Nanobody design against a DUF3846 domain-containing protein from Tissierellales

Target sequence: MGKIEERIRILKIEPQKVSYEKEINNDLEGIQGEVEGLFECIYLDEDCILVCNEEGKLNGMELNRRVGNDIIAGPFFIVGDSNDGEFISLTDEQVEQYKKEFSEIQEFTGEEPEAQAWMEFREFEF

Starting nanobody, numbered sequentially along the chain: QVQLQESGGGLVQPGGSLRLSCAASGRTSTFVSVSWFRQAPGKEREFVATAYRNLGQIFYADSVQGRFTVSRDNAKNTVYLQMNSLKPEDTAVYYCAIKEQVSRGSTERYWGQGTQVTVSS

Backbone model:
């Protein structure tokens, strides 16, 4: 078993803000606190994960950034993925990579196809 | 595309136990999370529990913490919800859901059809 970090360095991205680094507790409370609820993981590559609110659009959170074919709503963060499938701290290189990727503070009308929950609407109702 | 089928529901008395199963079929090699939800008549669907790929800790709703346990049998592509100390308030249709990554920045959630759990004397 590799060593599990109790606190991890992440890159936090919030709507209308430049990204920033912070340390958080590597547990349910720490992670859910950062995204303000139940979270989901979106794998960006073999080494990094995007963690966001699972229902950000359904919860009416502010649109944040475009990622792939989606627009993420609400605060999210980037964190490392270990060979053992654990969340781990980002390296300095990863921090710089994602600061560049998310450097543009994007604006959305709310009418974009990717901003609508209708394609994912059938997933559940709350 | 993944298809899910829940089973194991039924009628049980308060204090009893049931074990729900969620069998996955279709091709899936990378799941993000596995969750259980429930919905009582006339109420909104509510969260029960979620297991994440990258976190050993399973998140349970307060109302079921200590009574319900999620487990997996990867050989059978099946997720289980062990429900102990059942209460009338646990009466609902229970749904399993799996989130799977379909491309960079995109996930999809797949739902089962649900299985009825009724806790009544």
């Amino acid at each position: 078993m590799g060593k599990i970090e109790e606190r991890i360095r992440i890159l936090k991205i919030e709507p209308q803000k430049v990204s920033y680094e912070k340390e958080i507790n590597n547990d349910l409370e720490g992670i859910q606190g950062e995204v303000e609820g139940l979270f989901e993981c979106i794998y960006l590559d073999e080494d990094c994960i995007l963690v966001c609110n699972e229902e950000g659009k359904l919860n009416g959170m502010e649109l944040n950034r475009r990622v792939g074919n989606d627009i993420i709503a609400g605060p999210f963060f980037i964190v490392g993925d270990s060979n053992d499938g654990e969340f781990i701290s980002l390296t300095d290189e990863q921090v710089e990579q994602y600061k560049k990727e998310f450097s543009e503070i994007q604006e959305f009308t709310g009418e974009e196809p990717e901003a609508q929950a209708w394609m994912e609407f059938r997933e559940f109702e709350f | 595309q993944v298809q899910l089928q829940e089973s194991g529901g039924g009628l049980v008395q308060p204090g009893g136990s049931l074990r729900l199963s969620c069998a996955a079929s279709g091709r899936t090699s990378t799941f993000v999370s596995v969750s259980w939800f429930r919905q009582a008549p006339g109420k909104e669907r509510e969260f029960v529990a979620t297991a994440y790929r990258n976190l050993g800790q399973i998140f349970y709703a307060d109302s079921v913490q200590g009574r319900f346990t999620v487990s997996r049998d990867n050989a059978k592509n099946t997720v289980y919800l062990q429900m102990n100390s059942l209460k009338p308030e646990d009466t609902a249709v229970y749904y399993c859901a799996i989130k799977e990554q379909v491309s960079r920045g995109s996930t999809e959630r797949y739902w089962g059809q649900g299985t009825q759990v009724t806790v009544s004397s």

All structures and binding outcomes here were computational predictions, not measurements.

1. K99G/R104K was predicted to diminish binding relative to the starting design, which remained the template. In CDR3, Lys99 had formed a salt bridge with target Glu40, while Arg104 had paired with target Glu101 and hydrogen-bonded to the Leu44 backbone. The candidate could not be placed reliably, and neither change could be singled out as the cause.

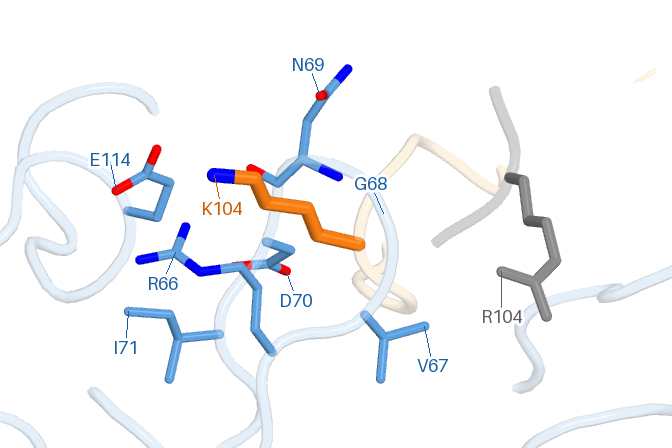
R104K is overlaid on the template's pose near target Val67, Gly68 and Asp70, with the old side chain gray, the new one orange and the target blue. Throughout, dashed lines are the polar contacts of just the one model drawn; the description keeps to bonds found in a majority of the models.

2. N54R, in CDR2, gave a poorer predicted binder. Asn54 had hydrogen-bonded to target Tyr43, Asp81 and the Gly85 backbone, and rested against Ile49 and Phe87. No dependable pose emerged with arginine, whose charge suited Asp81 but whose length may have been hard to accommodate.

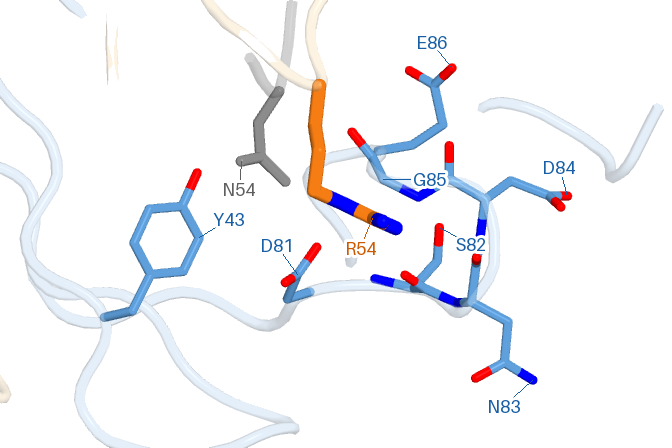
N54R is overlaid on the template's pose beside target Tyr43, Asp81 and Gly85.

3. N54L/G105M was a predicted loss. Leucine removed the hydrogen-bonding amide of binder Asn54, and methionine added bulk in CDR3 where Gly105 had only grazed target Ile42, Val67 and Asp70. Either could have been responsible, and the pose was too uncertain to tell.

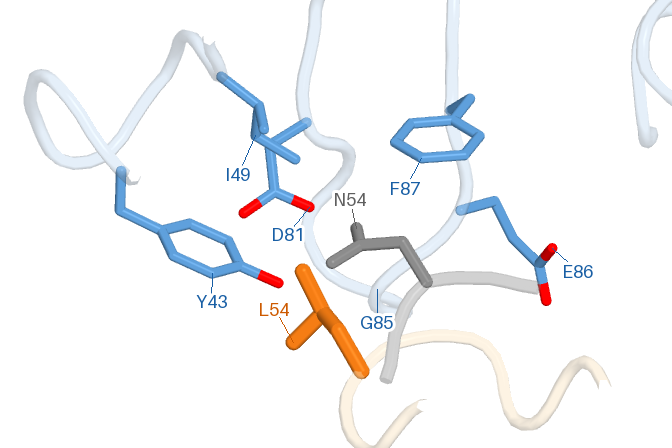
N54L is overlaid on the template's pose among target Tyr43, Ile49, Asp81 and Phe87.

4. E100L was predicted to boost binding and became the template. Neither glutamate nor leucine at this CDR3 position touched the target consistently, so contacts did not explain the result. Shedding a negative charge may have helped against an acidic target.

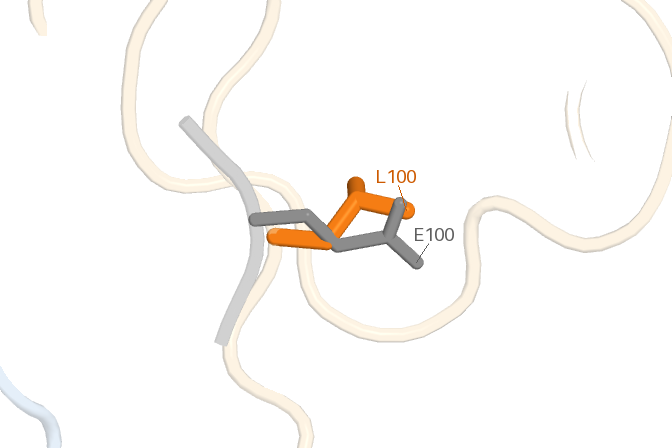
E100L is shown with no target residue close enough to draw.

5. Y52L brought a large predicted gain and was carried forward. In CDR2, Tyr52 had lain against target Phe39 and hydrogen-bonded to its backbone. Leu52 instead met target Gly85 and Phe87, and the binder shifted. Its Phe47 reached target Leu28, its Gln57 reached Ile4, and its Arg53 bonded to the Ser82 backbone, while its Asn54 gave up the bonds to Tyr43, Asp81 and Gly85. The smaller, nonpolar side chain probably allowed a better overall seating.

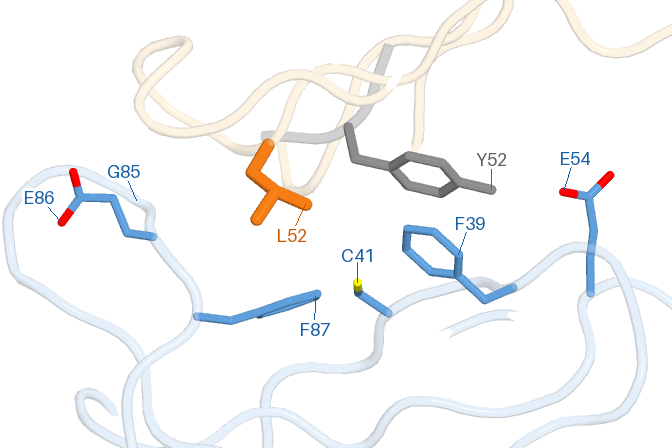
Y52L is shown near target Phe39, Gly85 and Phe87.

6. N54R, tried on the new template, was predicted to diminish binding sharply. Asn54 now only brushed target Asn83 and Asp84, whereas Arg54 reached Tyr43 and formed a salt bridge with Asp81. However, binder Arg53 lost its hydrogen bonds to target Tyr43 and Ser82, and binder Phe59 left target Ile31. The new arginine apparently competed for a site its neighbor already served.

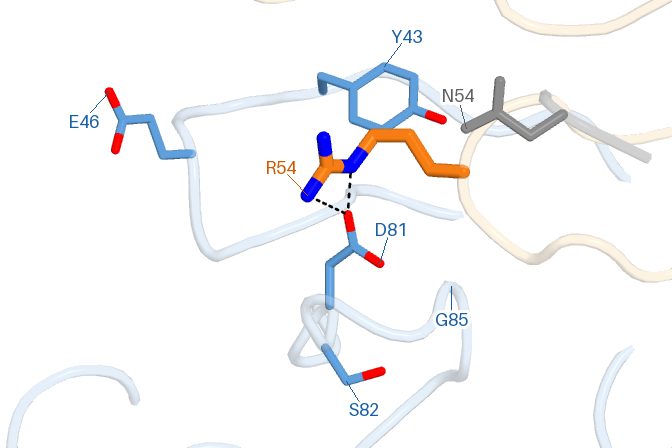
N54R is shown near target Tyr43, Asp81 and Ser82, with the template overlaid on the candidate's pose.

7. Q57M/R109H made a poorer predicted binder. In CDR2, Gln57 had hydrogen-bonded to target Asn26 and the Phe87 backbone, while Met57 merely lay against Glu86 and Phe87. In CDR3, Arg109 had formed salt bridges with target Glu40, Glu54 and Glu123, while His109 offered a hydrogen bond to Glu40 and contact with Glu120. Binder Arg53 also lost its bond to target Tyr43. Either loss of polar pairing could have mattered, and a new salt bridge from binder Lys99 to target Glu54 did not compensate.

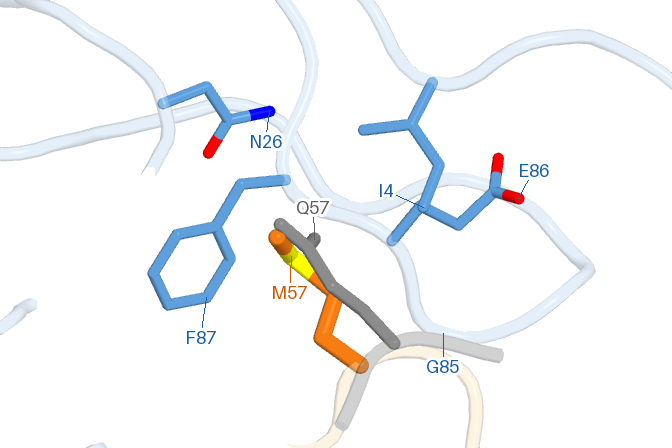
Q57M is shown beside target Ile4, Asn26, Glu86 and Phe87.

8. R53T/Q57A led to a large predicted loss. Binder Arg53 had engaged target Tyr43, Asp81 and Ser82, and binder Gln57 had spanned target Ile4, Asn26, Glu86 and Phe87. No reliable pose was found, plausibly because the short replacements could not reach these partners, though their separate effects were unknown.

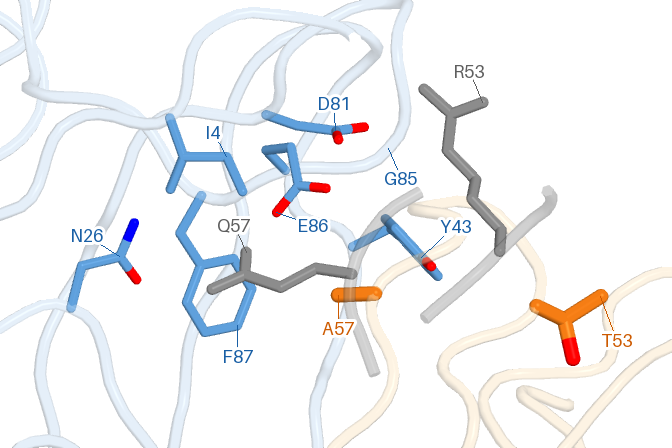
R53T/Q57A is shown with target Asn26, Tyr43, Asp81 and Phe87.

9. With R53Y/F59Y, predicted binding fell steeply. Tyr53 lacked the charge that had paired with target Asp81. Tyr59 added a hydroxyl to the CDR2 ring that had nestled against target Asp27, Leu28, Ile31, Phe39 and Phe87, a mostly nonpolar patch. Both were plausible liabilities, but the model settled on no pose that could distinguish them.

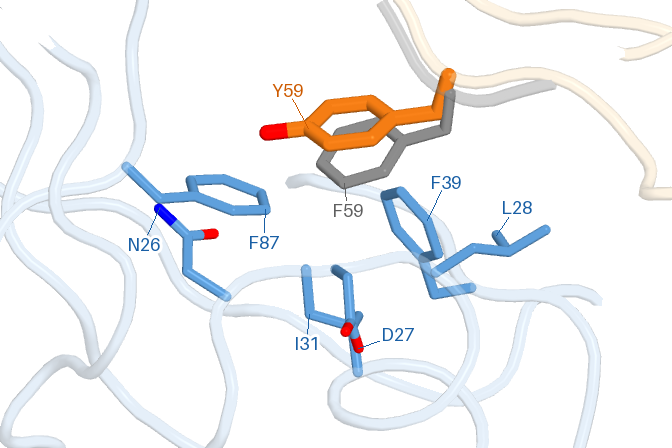
F59Y is overlaid on the template's pose among target Leu28, Ile31, Phe39 and Phe87.

10. T50S/G56R, both in CDR2, was predicted to diminish binding. Ser50 lost the faint contact Thr50 had made with target Phe39. Arg56 kept glycine's backbone bond to target Asp84, adding a salt bridge with Glu86 and a bond to the Gly2 backbone. Binder Arg53 traded its bond to target Ser82 for one to Asn83. These largely favorable-looking contacts did not account for the decline.

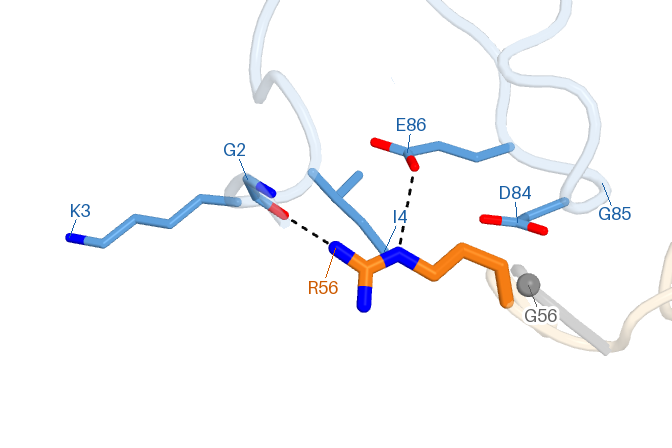
G56R is shown near target Gly2, Asp84 and Glu86.

11. T28I/R109K was a better predicted binder and became the template. Position 28 in CDR1 made no lasting target contact with either side chain. Lys109 kept the salt bridge with target Glu54 but dropped those with Glu40 and Glu123, and binder Gly105 gained a backbone-to-backbone hydrogen bond with target Tyr43. Credit could not be assigned to either change, but arginine's extra salt bridges appeared dispensable.

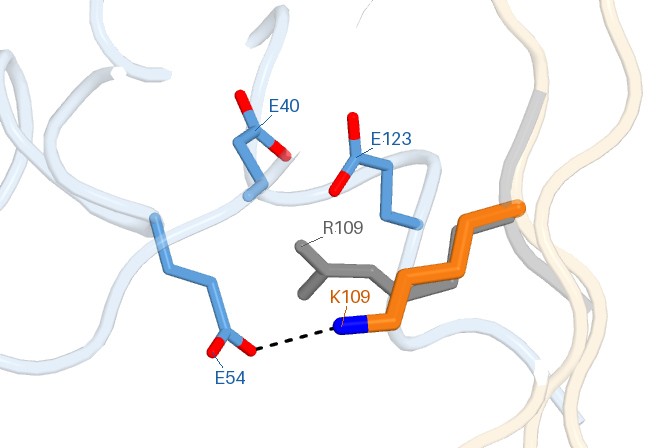
R109K is shown with target Glu40, Glu54 and Glu123.

12. V32L, in CDR1, produced a predicted loss. Val32 had sat against both Cys41 and Tyr43 on a target strand, while Leu32 touched only Tyr43. The shorter, beta-branched valine seemed to fit this surface more closely.

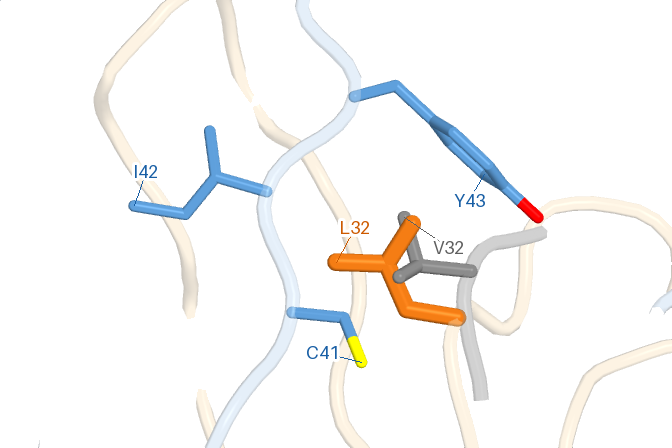
V32L is shown against target Cys41, Ile42 and Tyr43.

13. G105R gave a far poorer predicted binder. Gly105 had bonded to the backbone of target Tyr43. Arg105 instead lay against target Leu44 and Val67 and paired with Glu101, while binder Arg104 lost its own packing on Leu44 and salt bridge with Glu101. As in candidate 6, an added arginine seemed to displace an established one.

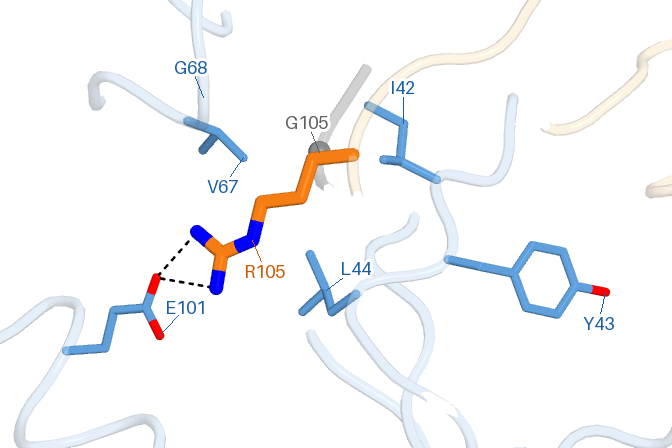
G105R is shown near target Tyr43, Leu44, Val67 and Glu101.

14. N54Y/Q57L was predicted to diminish binding greatly. Asn54 had bonded to the backbone of target Asn83. Tyr54 instead settled among target Cys41, Ile49, Gly85 and Phe87 and hydrogen-bonded to Tyr43 and Asp81. Leu57 abandoned glutamine's bonds to target Asn26, Gly85 and Phe87 for contact with Leu28 and Phe39. The pose moved, separating binder Val32 from target Cys41 and Tyr43, and binder Arg45 from target Glu55. The rearrangement apparently cost more than the tyrosine's contacts offered, although either change could have driven it.

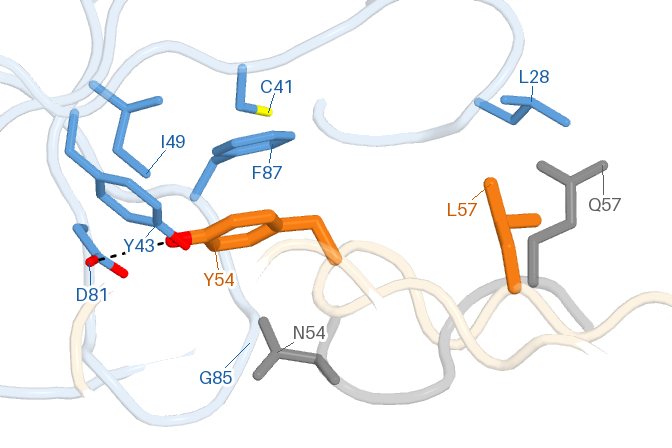
N54Y/Q57L is shown near target Leu28, Tyr43, Asp81 and Phe87, with the template overlaid on the candidate's pose.

15. F59Y/K109Y was a large predicted loss. It put a hydroxyl on the binder ring facing target Leu28, Ile31, Phe39 and Phe87, and removed the charge paired with target Glu54. As in candidate 9, no trustworthy pose resulted, which cast suspicion on Tyr59 without isolating it.

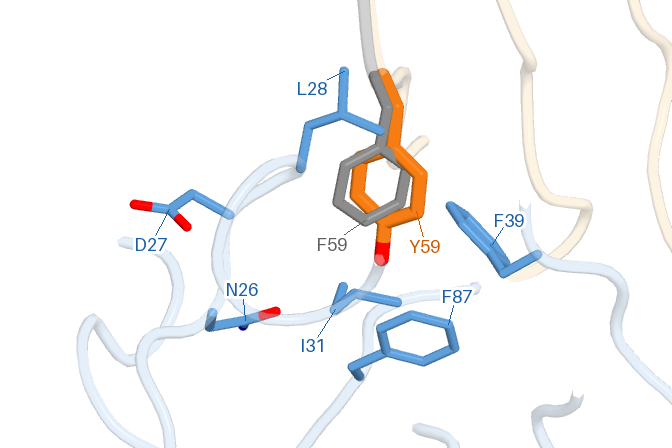
F59Y is overlaid on the template's pose near target Asp27, Leu28, Ile31 and Phe39.

16. S33T/K99S was predicted to boost binding and was kept. In CDR1, Ser33 had made no regular contact, whereas Thr33, with its extra methyl, touched target Cys41. Ser99 gave up lysine's salt bridge with target Glu40. Binder Arg53 gained contact with target Gly85, while binder Gly56 and Gly105 lost their backbone bonds to target Asp84 and Tyr43. The added packing may have helped, but the changes were not tested apart.

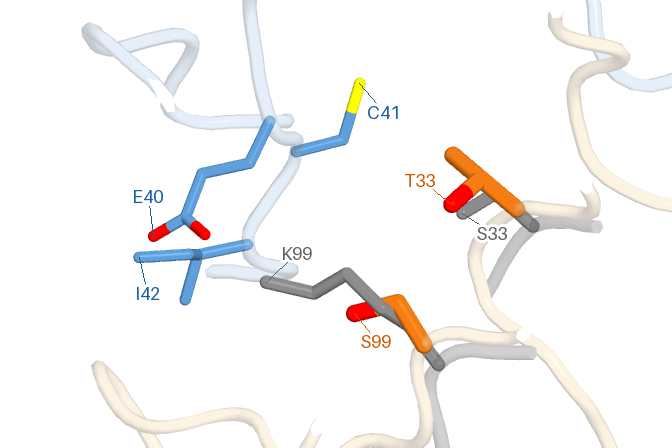
S33T/K99S is shown beside target Glu40, Cys41 and Ile42.

Candidate 16 was the best overall, carrying T28I/S33T/Y52L/K99S/E100L/R109K. It had a confidently modelled interface and was a far better predicted binder than the starting design.

Final nanobody: QVQLQESGGGLVQPGGSLRLSCAASGRISTFVTVSWFRQAPGKEREFVATALRNLGQIFYADSVQGRFTVSRDNAKNTVYLQMNSLKPEDTAVYYCAISLQVSRGSTEKYWGQGTQVTVSS

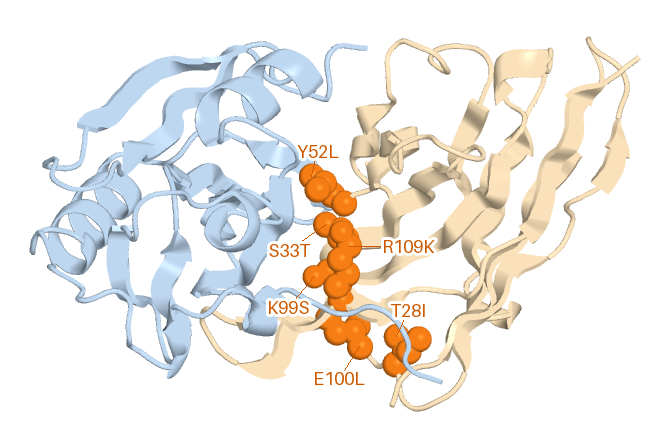
The final complex is shown with the target pale blue, the binder pale orange and the side chains that differ from the start as orange spheres.

The predictions favored nonpolar side chains over the target's Leu28, Ile31, Phe39 and Phe87 patch, covered by binder Phe59 with Phe47 and Leu52 alongside. Leucine in place of tyrosine at 52 was the one large gain. Along the target strand from Cys41 to Leu44, the best design used compact Val32 and Thr33, with Gln101 and Arg104 bonding to the backbone.

Polar anchors surrounded this packing. Binder Arg53 engaged target Tyr43, Asp81 and Ser82, and binder Gln57 bonded to target Asn26 and the Gly85 and Phe87 backbone. Binder Arg104 and Lys109 paired with target Glu101 and Glu54, respectively. Every candidate that replaced Arg53, Gln57, Phe59 or Arg104 fared worse, though each carried a second change. A salt bridge to target Glu40 was dispensable, and leucine was preferred to glutamate at binder position 100 despite making no steady contact.

The predictions disfavored enlarging binder Val32, Asn54 or Gly105, and especially adding an arginine next to one already paired with an acidic target residue. On this target, new salt bridges did not make up for disturbing the existing anchors.